# Nanobody variants against a single-strand binding protein

The target was a single-strand binding protein family protein from Pseudomonadota.

Target sequence: MLTATITGGLTSFLSTTPEGHRYCTIYSDEARRSVRALVLNDTHAELISKLPKHARLTVTGQLRSKGAIGPSGQTLAYLSIVVQTMKIHGEHQ

Starting nanobody (VHH), numbered sequentially rather than by an antibody scheme: QLQLVESGGGLVQAGGSMRLSCAASRNINDYWLGWHRQAPGKQRELVAKIESGSTDYADSVKGRFTISRDNTKNTVYLQMNSLKVEDTAVYYCAAATYKNFPDYWGQGTQVTVSS

In silico complex, binder last:
């Protein structure tokens, strides 16, 4: 099992895949890569749903590489992470 | 990373027309591109998407809205004709690296259609 810690900015709304899985996208400045965060935990999903765009967060979890077909039929790969823990940065009351 | 910035929204009378623009910070040819909208108190919905070789529209806007792109300006457009009050919403540009899974969203532009 490969685990990773990803810190970055939220670039998407919390959305649902056709299979019913909740996800959002985090852009990692260090990796210069977008990582699709799969959000299985209801508490995490609720927190993410309230975040403004570009909010900073750190997630840990199982890192996966997923294949996809591009708009011209080309094979692409993207990173995904199954979120186990989450920390929101810069949030104040 | 890809950044998207919408512009062109505003107030328009019913029956009028408006064109929205979405400027991208990178080459848009490698992304599935689309426009979504969210009316007050409603869920965000797909309005139009453009793929290599085809376009697709929500039933509520077919025949009235046209999505297009300008490769030289790295920009996506939504031409909205015959506007109705029900088209009032915040409109978002979205881009996906994986079909039907938008990874990048703009900040949105308000469109208000008055009767």
């Amino acid at each position: 099992m490969l685990t990773a810690t990803i810190t970055g900015g939220l670039t998407s709304f919390l959305s649902t895949t056709p299979e019913g899985h909740r996800y959002c996208t985090i852009y990692s400045d260090e990796a210069r890569r977008s990582v699709r965060a799969l959000v299985l935990n209801d508490t995490h999903a609720e927190l993410i749903s309230k975040l403004p765009k570009h909010a900073r967060l750190t997630v840990t979890g199982q890192l996966r590489s997923k294949g996809a077909i591009g708009p011209s039929g080309q094979t692409l790969a993207y990173l995904s992470i199954v979120v186990q823990t989450m920390k929101i940065h810069g949030e104040h009351q | 990373q890809l950044q998207l910035v919408e512009s062109g929204g505003g107030l328009v009378q019913a029956g009028g027309s408006m064109r929205l623009s979405c400027a991208a910070s990178r080459n848009i040819n490698d992304y599935w591109l689309g426009w979504h909208r969210q009316a007050p108190g409603k869920q965000r919905e797909l309005v139009a998407k453009i793929e290599s070789g085809s376009t697709d529209y929500a039933d509520s806007v077919k025949g009235r809205f046209t999505i297009s792109r300008d490769n030289t300006k790295n920009t996506v457009y939504l031409q909205m004709n015959s506007l109705k009050v029900e088209d009032t919403a915040v409109y978002y540009c979205a881009a996906a690296t994986y079909k039907n899974f938008p990874d990048y969203w703009g900040q949105g532009t308000q469109v208000t259609v008055s009767s």

Every structure and outcome here reflects a computed prediction of the interface, and none was measured at the bench.

## CDR1 and the aromatic residues of CDR3

The first variant, N29G/W32R, reduced predicted binding relative to the start, which remained the working design. In CDR1, W32 had rested against target G70 and P71, while N29 only grazed P71. Arginine is a poor stand-in for a flat ring against proline, and glycine loosens a loop. Either could have mattered, but the variant had no reliable pose to inspect.

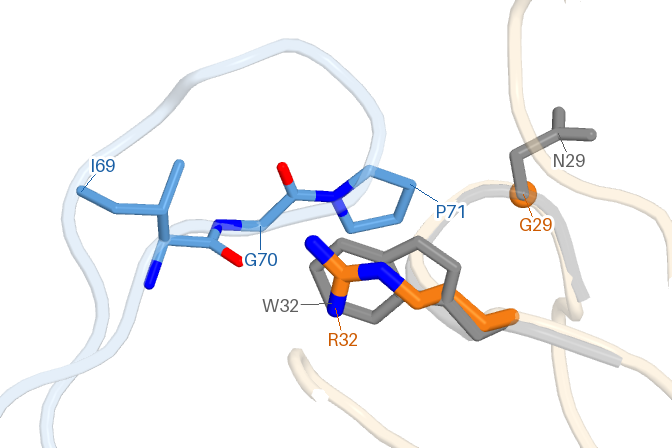
N29G/W32R laid onto the earlier pose near target I69, G70 and P71, with old side chains gray, new ones orange and target residues blue. The close-ups each come from a single predicted structure, whose polar contacts are dashed; only those that persist from model to model count as bonds in the text.

W32Y/F101D was also predicted to be damaging. F101, in CDR3, had packed against target T17, P18, Y23 and R36, with a backbone hydrogen bond to R36. The new complex could not be placed with confidence. Both substitutions shrank a contacting side chain, so lost packing was a plausible cause.

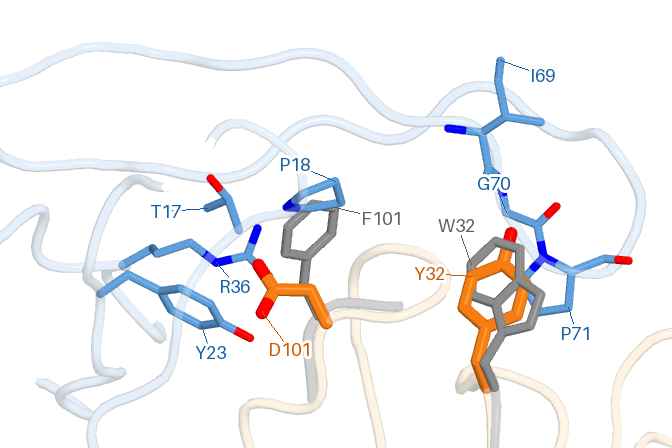
W32Y/F101D overlaid on the earlier pose, with target Y23, R36, G70 and P71.

With D30I/Y98F, predicted binding was reduced. D30 in CDR1 had brushed target P71 and Q74, and Y98 in CDR3 had lain against target A68 and Y78. The pair removed a charge and a hydroxyl, but the resulting pose was too uncertain to show whether either loss was responsible.

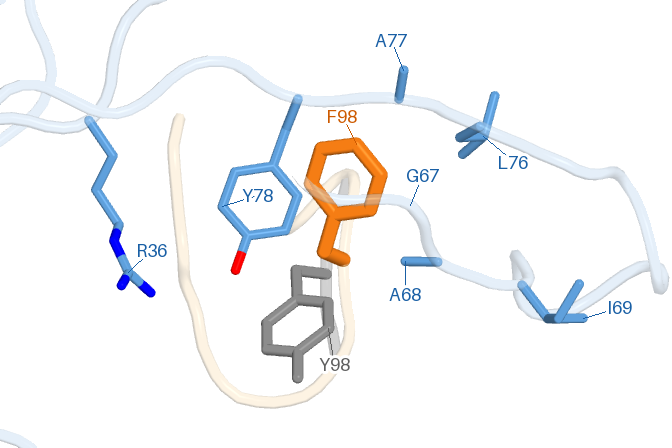
Y98F beside target R36, A68 and Y78.

Y31L/Y98M left predicted binding essentially unchanged and was not carried forward. In CDR1, L31 skimmed target P71 just as the tyrosine had. M98 kept the packing against target A68 and Y78 and also reached R36, suggesting that this position could do without an aromatic ring.

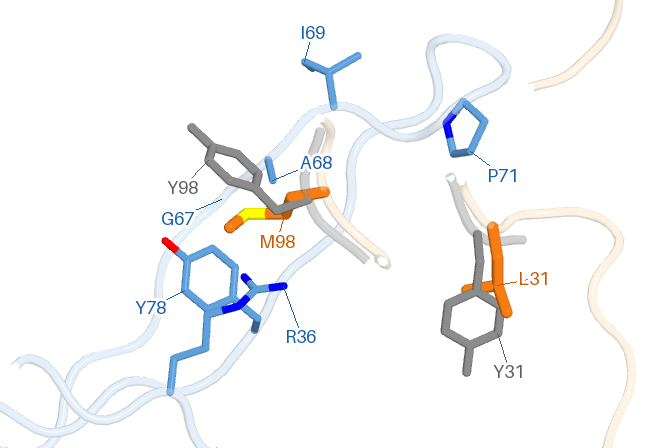
Y31L/Y98M with target R36, A68, P71 and Y78.

Y98L/Y104T was predicted to be damaging. Y104, at the end of CDR3, had packed against target T11 and hydrogen-bonded to S34. Threonine may have been too short for that job, or branched leucine may have fitted target A68 and Y78 poorly. No dependable pose emerged to settle it.

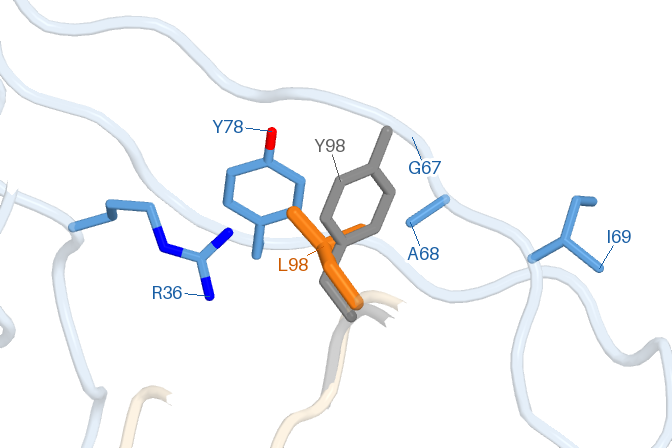
Y98L near target A68 and Y78.

## CDR3 around target Y23 and R36

Predicted binding was reduced by F101D/D103Y. Binder D103 had formed a salt bridge with target R36, a hydrogen bond to T25 and a backbone hydrogen bond to T11. Tyrosine could not supply that charge pairing, and the F101 ring was lost at the same time. Both were reasonable suspects, although the variant's placement was unresolved.

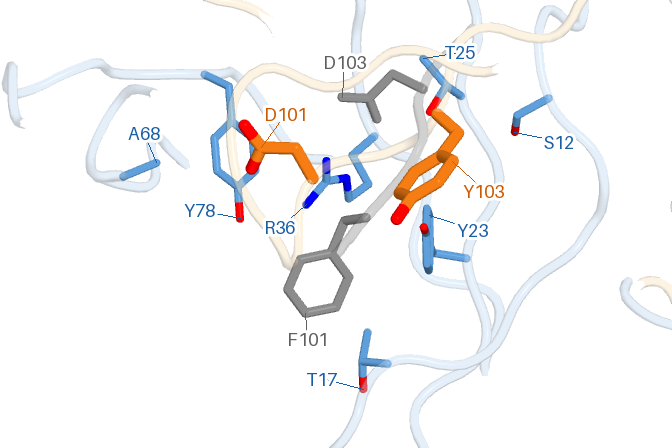
F101D/D103Y superimposed on the earlier pose, with target Y23, T25 and R36.

T97Y/F101M greatly improved predicted binding and became the working design. M101 covered the same target residues as phenylalanine, T17, P18, Y23 and R36, though without the backbone hydrogen bond. Nearby in CDR3, T97 had lightly touched target R36 and L76, and Y97 added equally faint contacts with S34 and A68. These modest differences did not explain so large a gain, and neither substitution was tested alone.

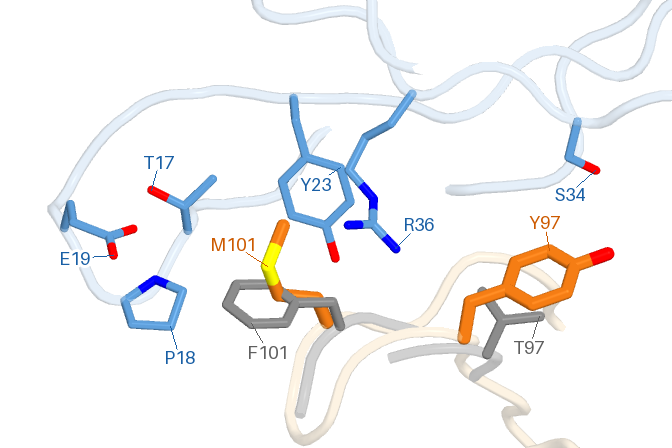
T97Y/F101M with target T17, P18, Y23, S34 and R36.

## The loops near target P71 and the base of CDR3

Against this new working design, N29I/E51S reduced predicted binding. Position 29 exchanged a glancing contact with target Q74 for one with S72, staying close to P71. In CDR2, E51 had lacked a steady partner, and S51 only just reached target P71. Such marginal contacts offered no clear reason for the decline.

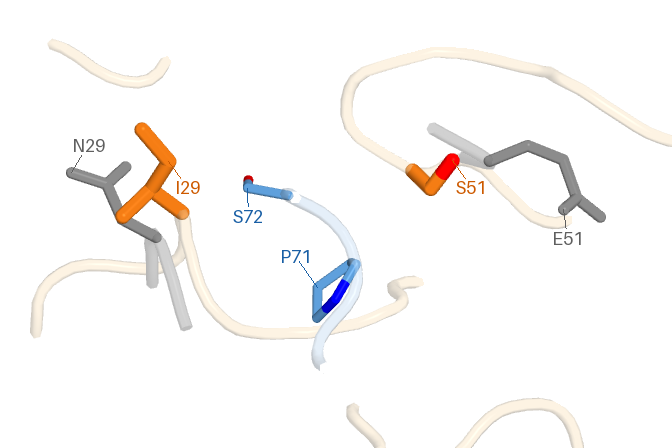
N29I/E51S near target P71 and S72.

N29G/Y104K was predicted to be severely damaging, and it yielded no trustworthy pose. N29 had been at the fringe of the interface, whereas Y104 had engaged target T11 and S34. Replacing that ring with a flexible, positive side chain could have disturbed those contacts, though extra mobility in CDR1 may also have contributed.

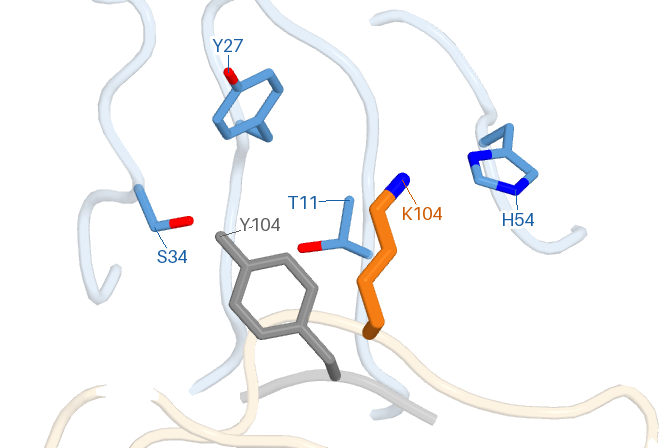
Y104K beside target T11, Y27 and S34.

M101P/Y104W sharply reduced predicted binding, again leaving the arrangement uncertain. Proline restricts the backbone and offers less reach than methionine across the patch around target Y23. Tryptophan kept position 104 aromatic, but it was bulkier and lacked tyrosine's hydroxyl, perhaps spoiling the fit at target T11 and S34.

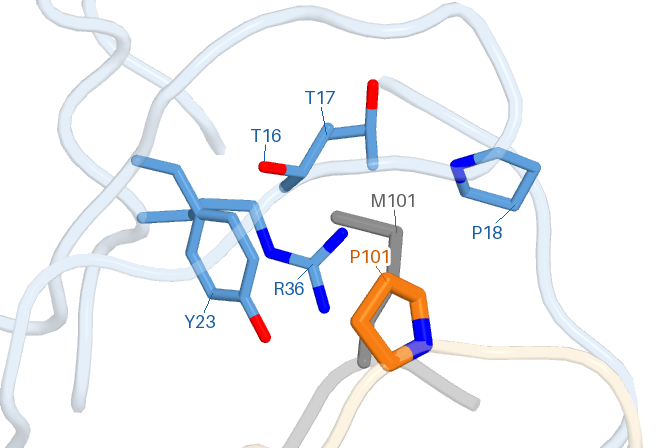
M101P among target T17, P18, Y23 and R36.

## Position 101 and the target T17–Y23 patch

W32Y/M101I was predicted to be damaging. Y32 still lay against target G70 and P71 and added a hydrogen bond to the I69 backbone, while I101 retained methionine's packing partners. The contacts therefore did not account for the loss. The smaller ring or isoleucine's branching may have made the fit less snug.

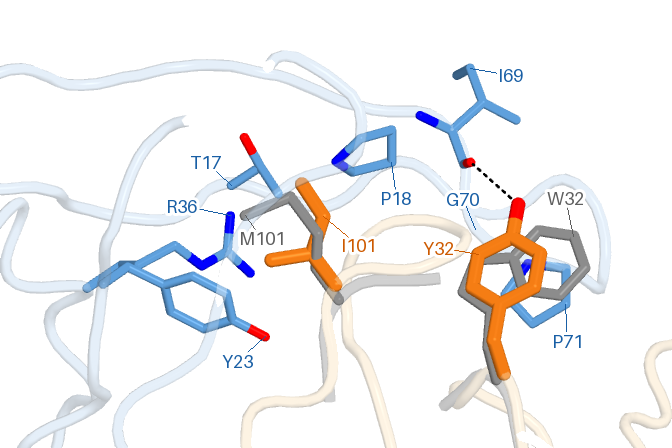
W32Y/M101I with target Y23, R36, I69, G70 and P71.

For Y98E/M101P, predicted binding was greatly reduced. E98 traded packing against target A68 for a salt bridge to R36 and a hydrogen bond to Y78. P101 stopped packing against target P18 and R36, picking up S15 and a backbone hydrogen bond to Y23. Elsewhere, binder D30 lost its hydrogen bond to target Q74, and binder D103 rearranged its bonding. Proline may have reshaped the loop at a cost the new contacts could not repay.

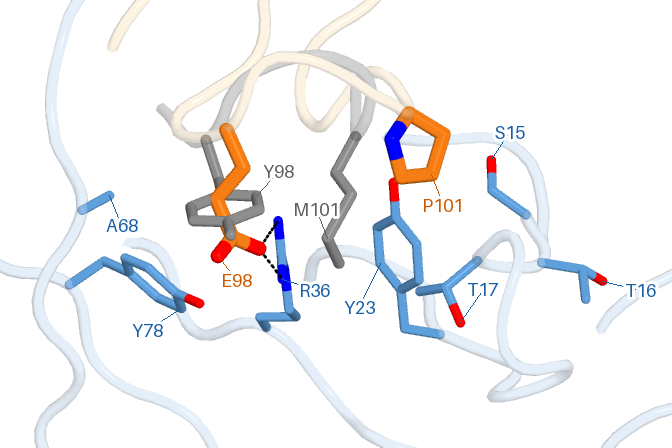
Y98E/M101P with target S15, Y23, R36, A68 and Y78.

M101E on its own improved predicted binding and was carried forward. Glutamate preserved the packing against target T17, P18 and Y23, and gained both a salt bridge and a backbone hydrogen bond to R36. Its methylene groups could provide the packing while its carboxylate met the arginine, a benefit that apparently outweighed sitting near the negative target E19. The shorter aspartate tried earlier may have been unable to do both, though it was never tested alone.

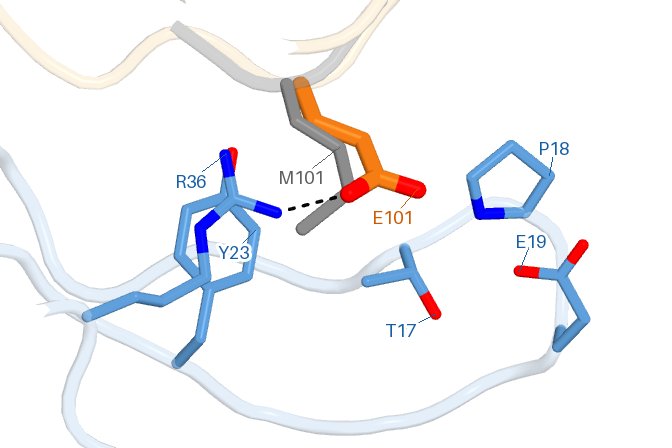
M101E among target T17, P18, E19, Y23 and R36.

## CDR1 along target I69–L76

D30R/W32Y strongly reduced predicted binding. In the working design, D30 hydrogen-bonded to target Q74 and packed against L76, while W32 bonded to the target I69 backbone and covered G70 and P71. Reversing the charge at one position and trimming the ring at the other might have unsettled this whole stretch, but no reliable pose was available.

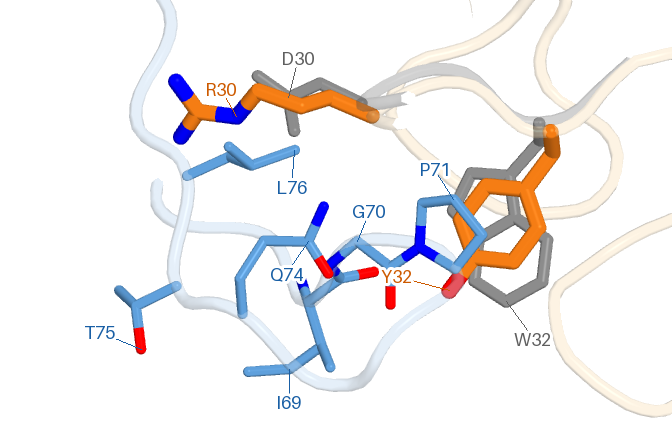
D30R/W32Y laid over the earlier pose, with target I69, G70, P71, Q74 and L76.

The single substitution N29I was predicted to be highly damaging, and the binder could no longer be placed confidently. The slight contacts of N29 with target P71 and Q74 did not explain this. An effect on the shape of CDR1 was one possibility, since asparagine and isoleucine prefer different backbone conformations.

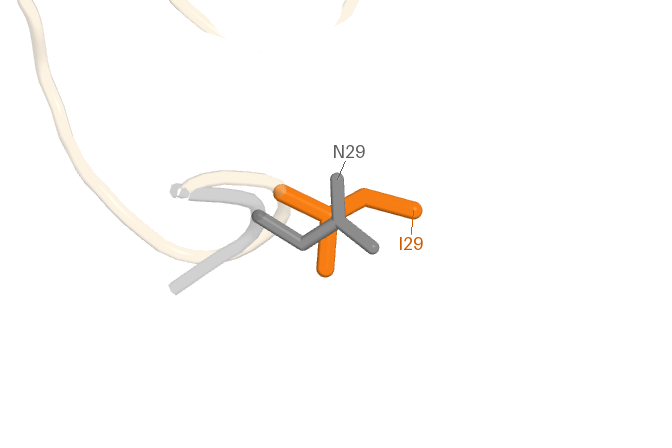
N29I laid onto the earlier pose, with no target residue near enough to be drawn.

## CDR3 across target S34, R36 and Y78

Predicted binding was much reduced with E101L/Y104S. Leucine could not reproduce the salt bridge from E101 to target R36, and serine lacked the reach that had let Y104 span target T11 and S34. With the pose in doubt and both changed together, their costs could not be separated.

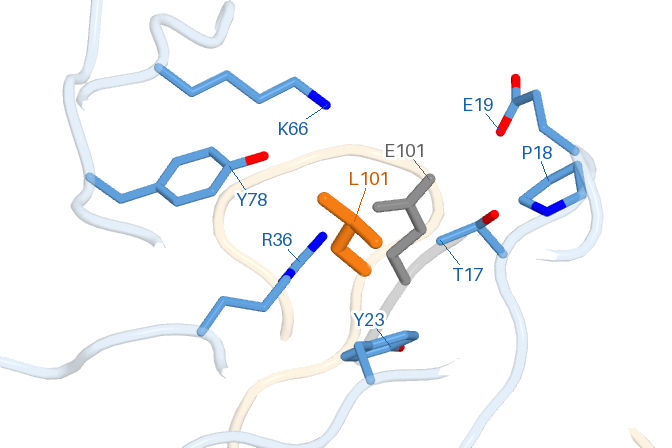
E101L overlaid on the earlier pose near target T17, P18, Y23 and R36.

N29I/Y98E was predicted to be advantageous and became the working design. I29 made a backbone hydrogen bond to target Q74, which asparagine had merely grazed. E98 kept tyrosine's packing against target A68 and Y78 and added a hydrogen bond to Y78. Binder D30 and Y97 gained packing against target Q74 and L76, respectively. Binder D103 gave up its bond to target T11 and its side-chain contacts with T25 for a backbone hydrogen bond to T25.

Because N29I alone had been so damaging in the same background, E98 evidently changed how it was accommodated. Y98E had itself fared badly alongside M101P, so its value also seemed to depend on context.

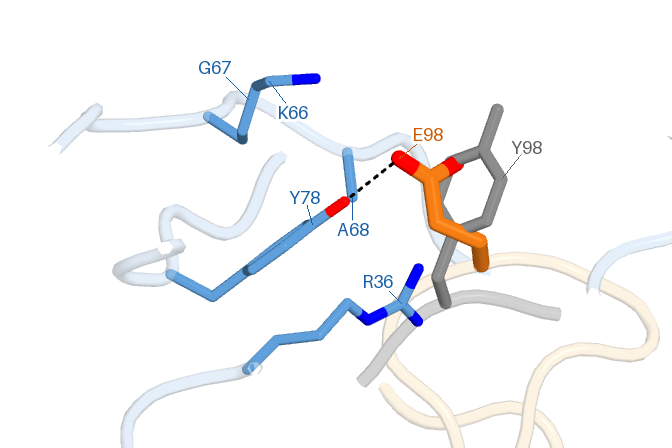
Y98E beside target R36, A68 and Y78.

Y97F/E101W reduced predicted binding. Position 97 shifted from target L76 and Y78 to S34. W101 packed against target T17, Y23, R36 and L38, but lost glutamate's salt bridge and backbone hydrogen bonds. Although binder E98 now paired with target R36, binder I29 lost its bond to target Q74 and binder S52 its packing against target P71. The pair seemed to have shifted the fit well beyond CDR3.

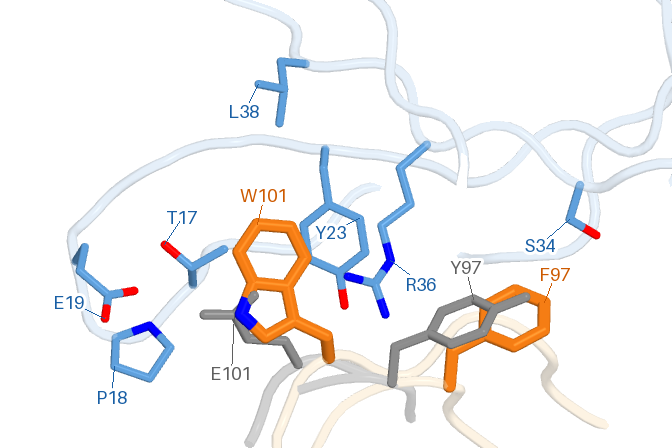
Y97F/E101W with target T17, Y23, S34, R36 and L38.

## The interface as a whole

The best design carried N29I/T97Y/Y98E/F101E. Its predicted binding was greatly improved over the start, and its interface was modelled with confidence.

Final sequence: QLQLVESGGGLVQAGGSMRLSCAASRNIIDYWLGWHRQAPGKQRELVAKIESGSTDYADSVKGRFTISRDNTKNTVYLQMNSLKVEDTAVYYCAAAYEKNEPDYWGQGTQVTVSS

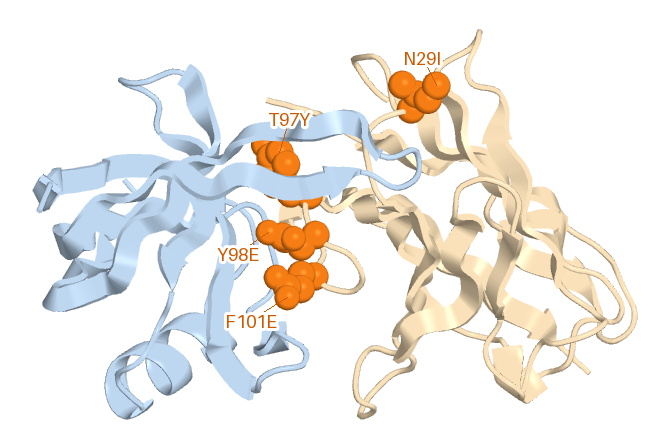
The whole final complex, with the target pale blue, the binder pale orange and side chains that differ from the start as orange spheres.

The predictions favored an acidic CDR3 that also packed closely. The clearest case was glutamate at 101, lying across target T17, P18 and Y23 and joining binder D103 in pairing with target R36. Tyrosine at 97 and glutamate at 98 covered target A68, L76 and Y78, although both entered with a partner substitution.

Around that core, the favored designs kept W32 against target G70 and P71, D30 near target Q74, and Y104 at target S34. Framework residues R44, Y92 and W105 packed against target F13 in both the starting and final models, but were never varied.

The predictions argued against N29I without E98. They also disfavored every variant that replaced D30, W32, D103 or Y104, or put proline, aspartate, leucine, isoleucine or tryptophan at 101, with the caveat that these all came in pairs. Overall, they favored a broad ring against target P71, tyrosine at the base of CDR3, and carboxylates placed to reach target R36 without giving up the surrounding packing.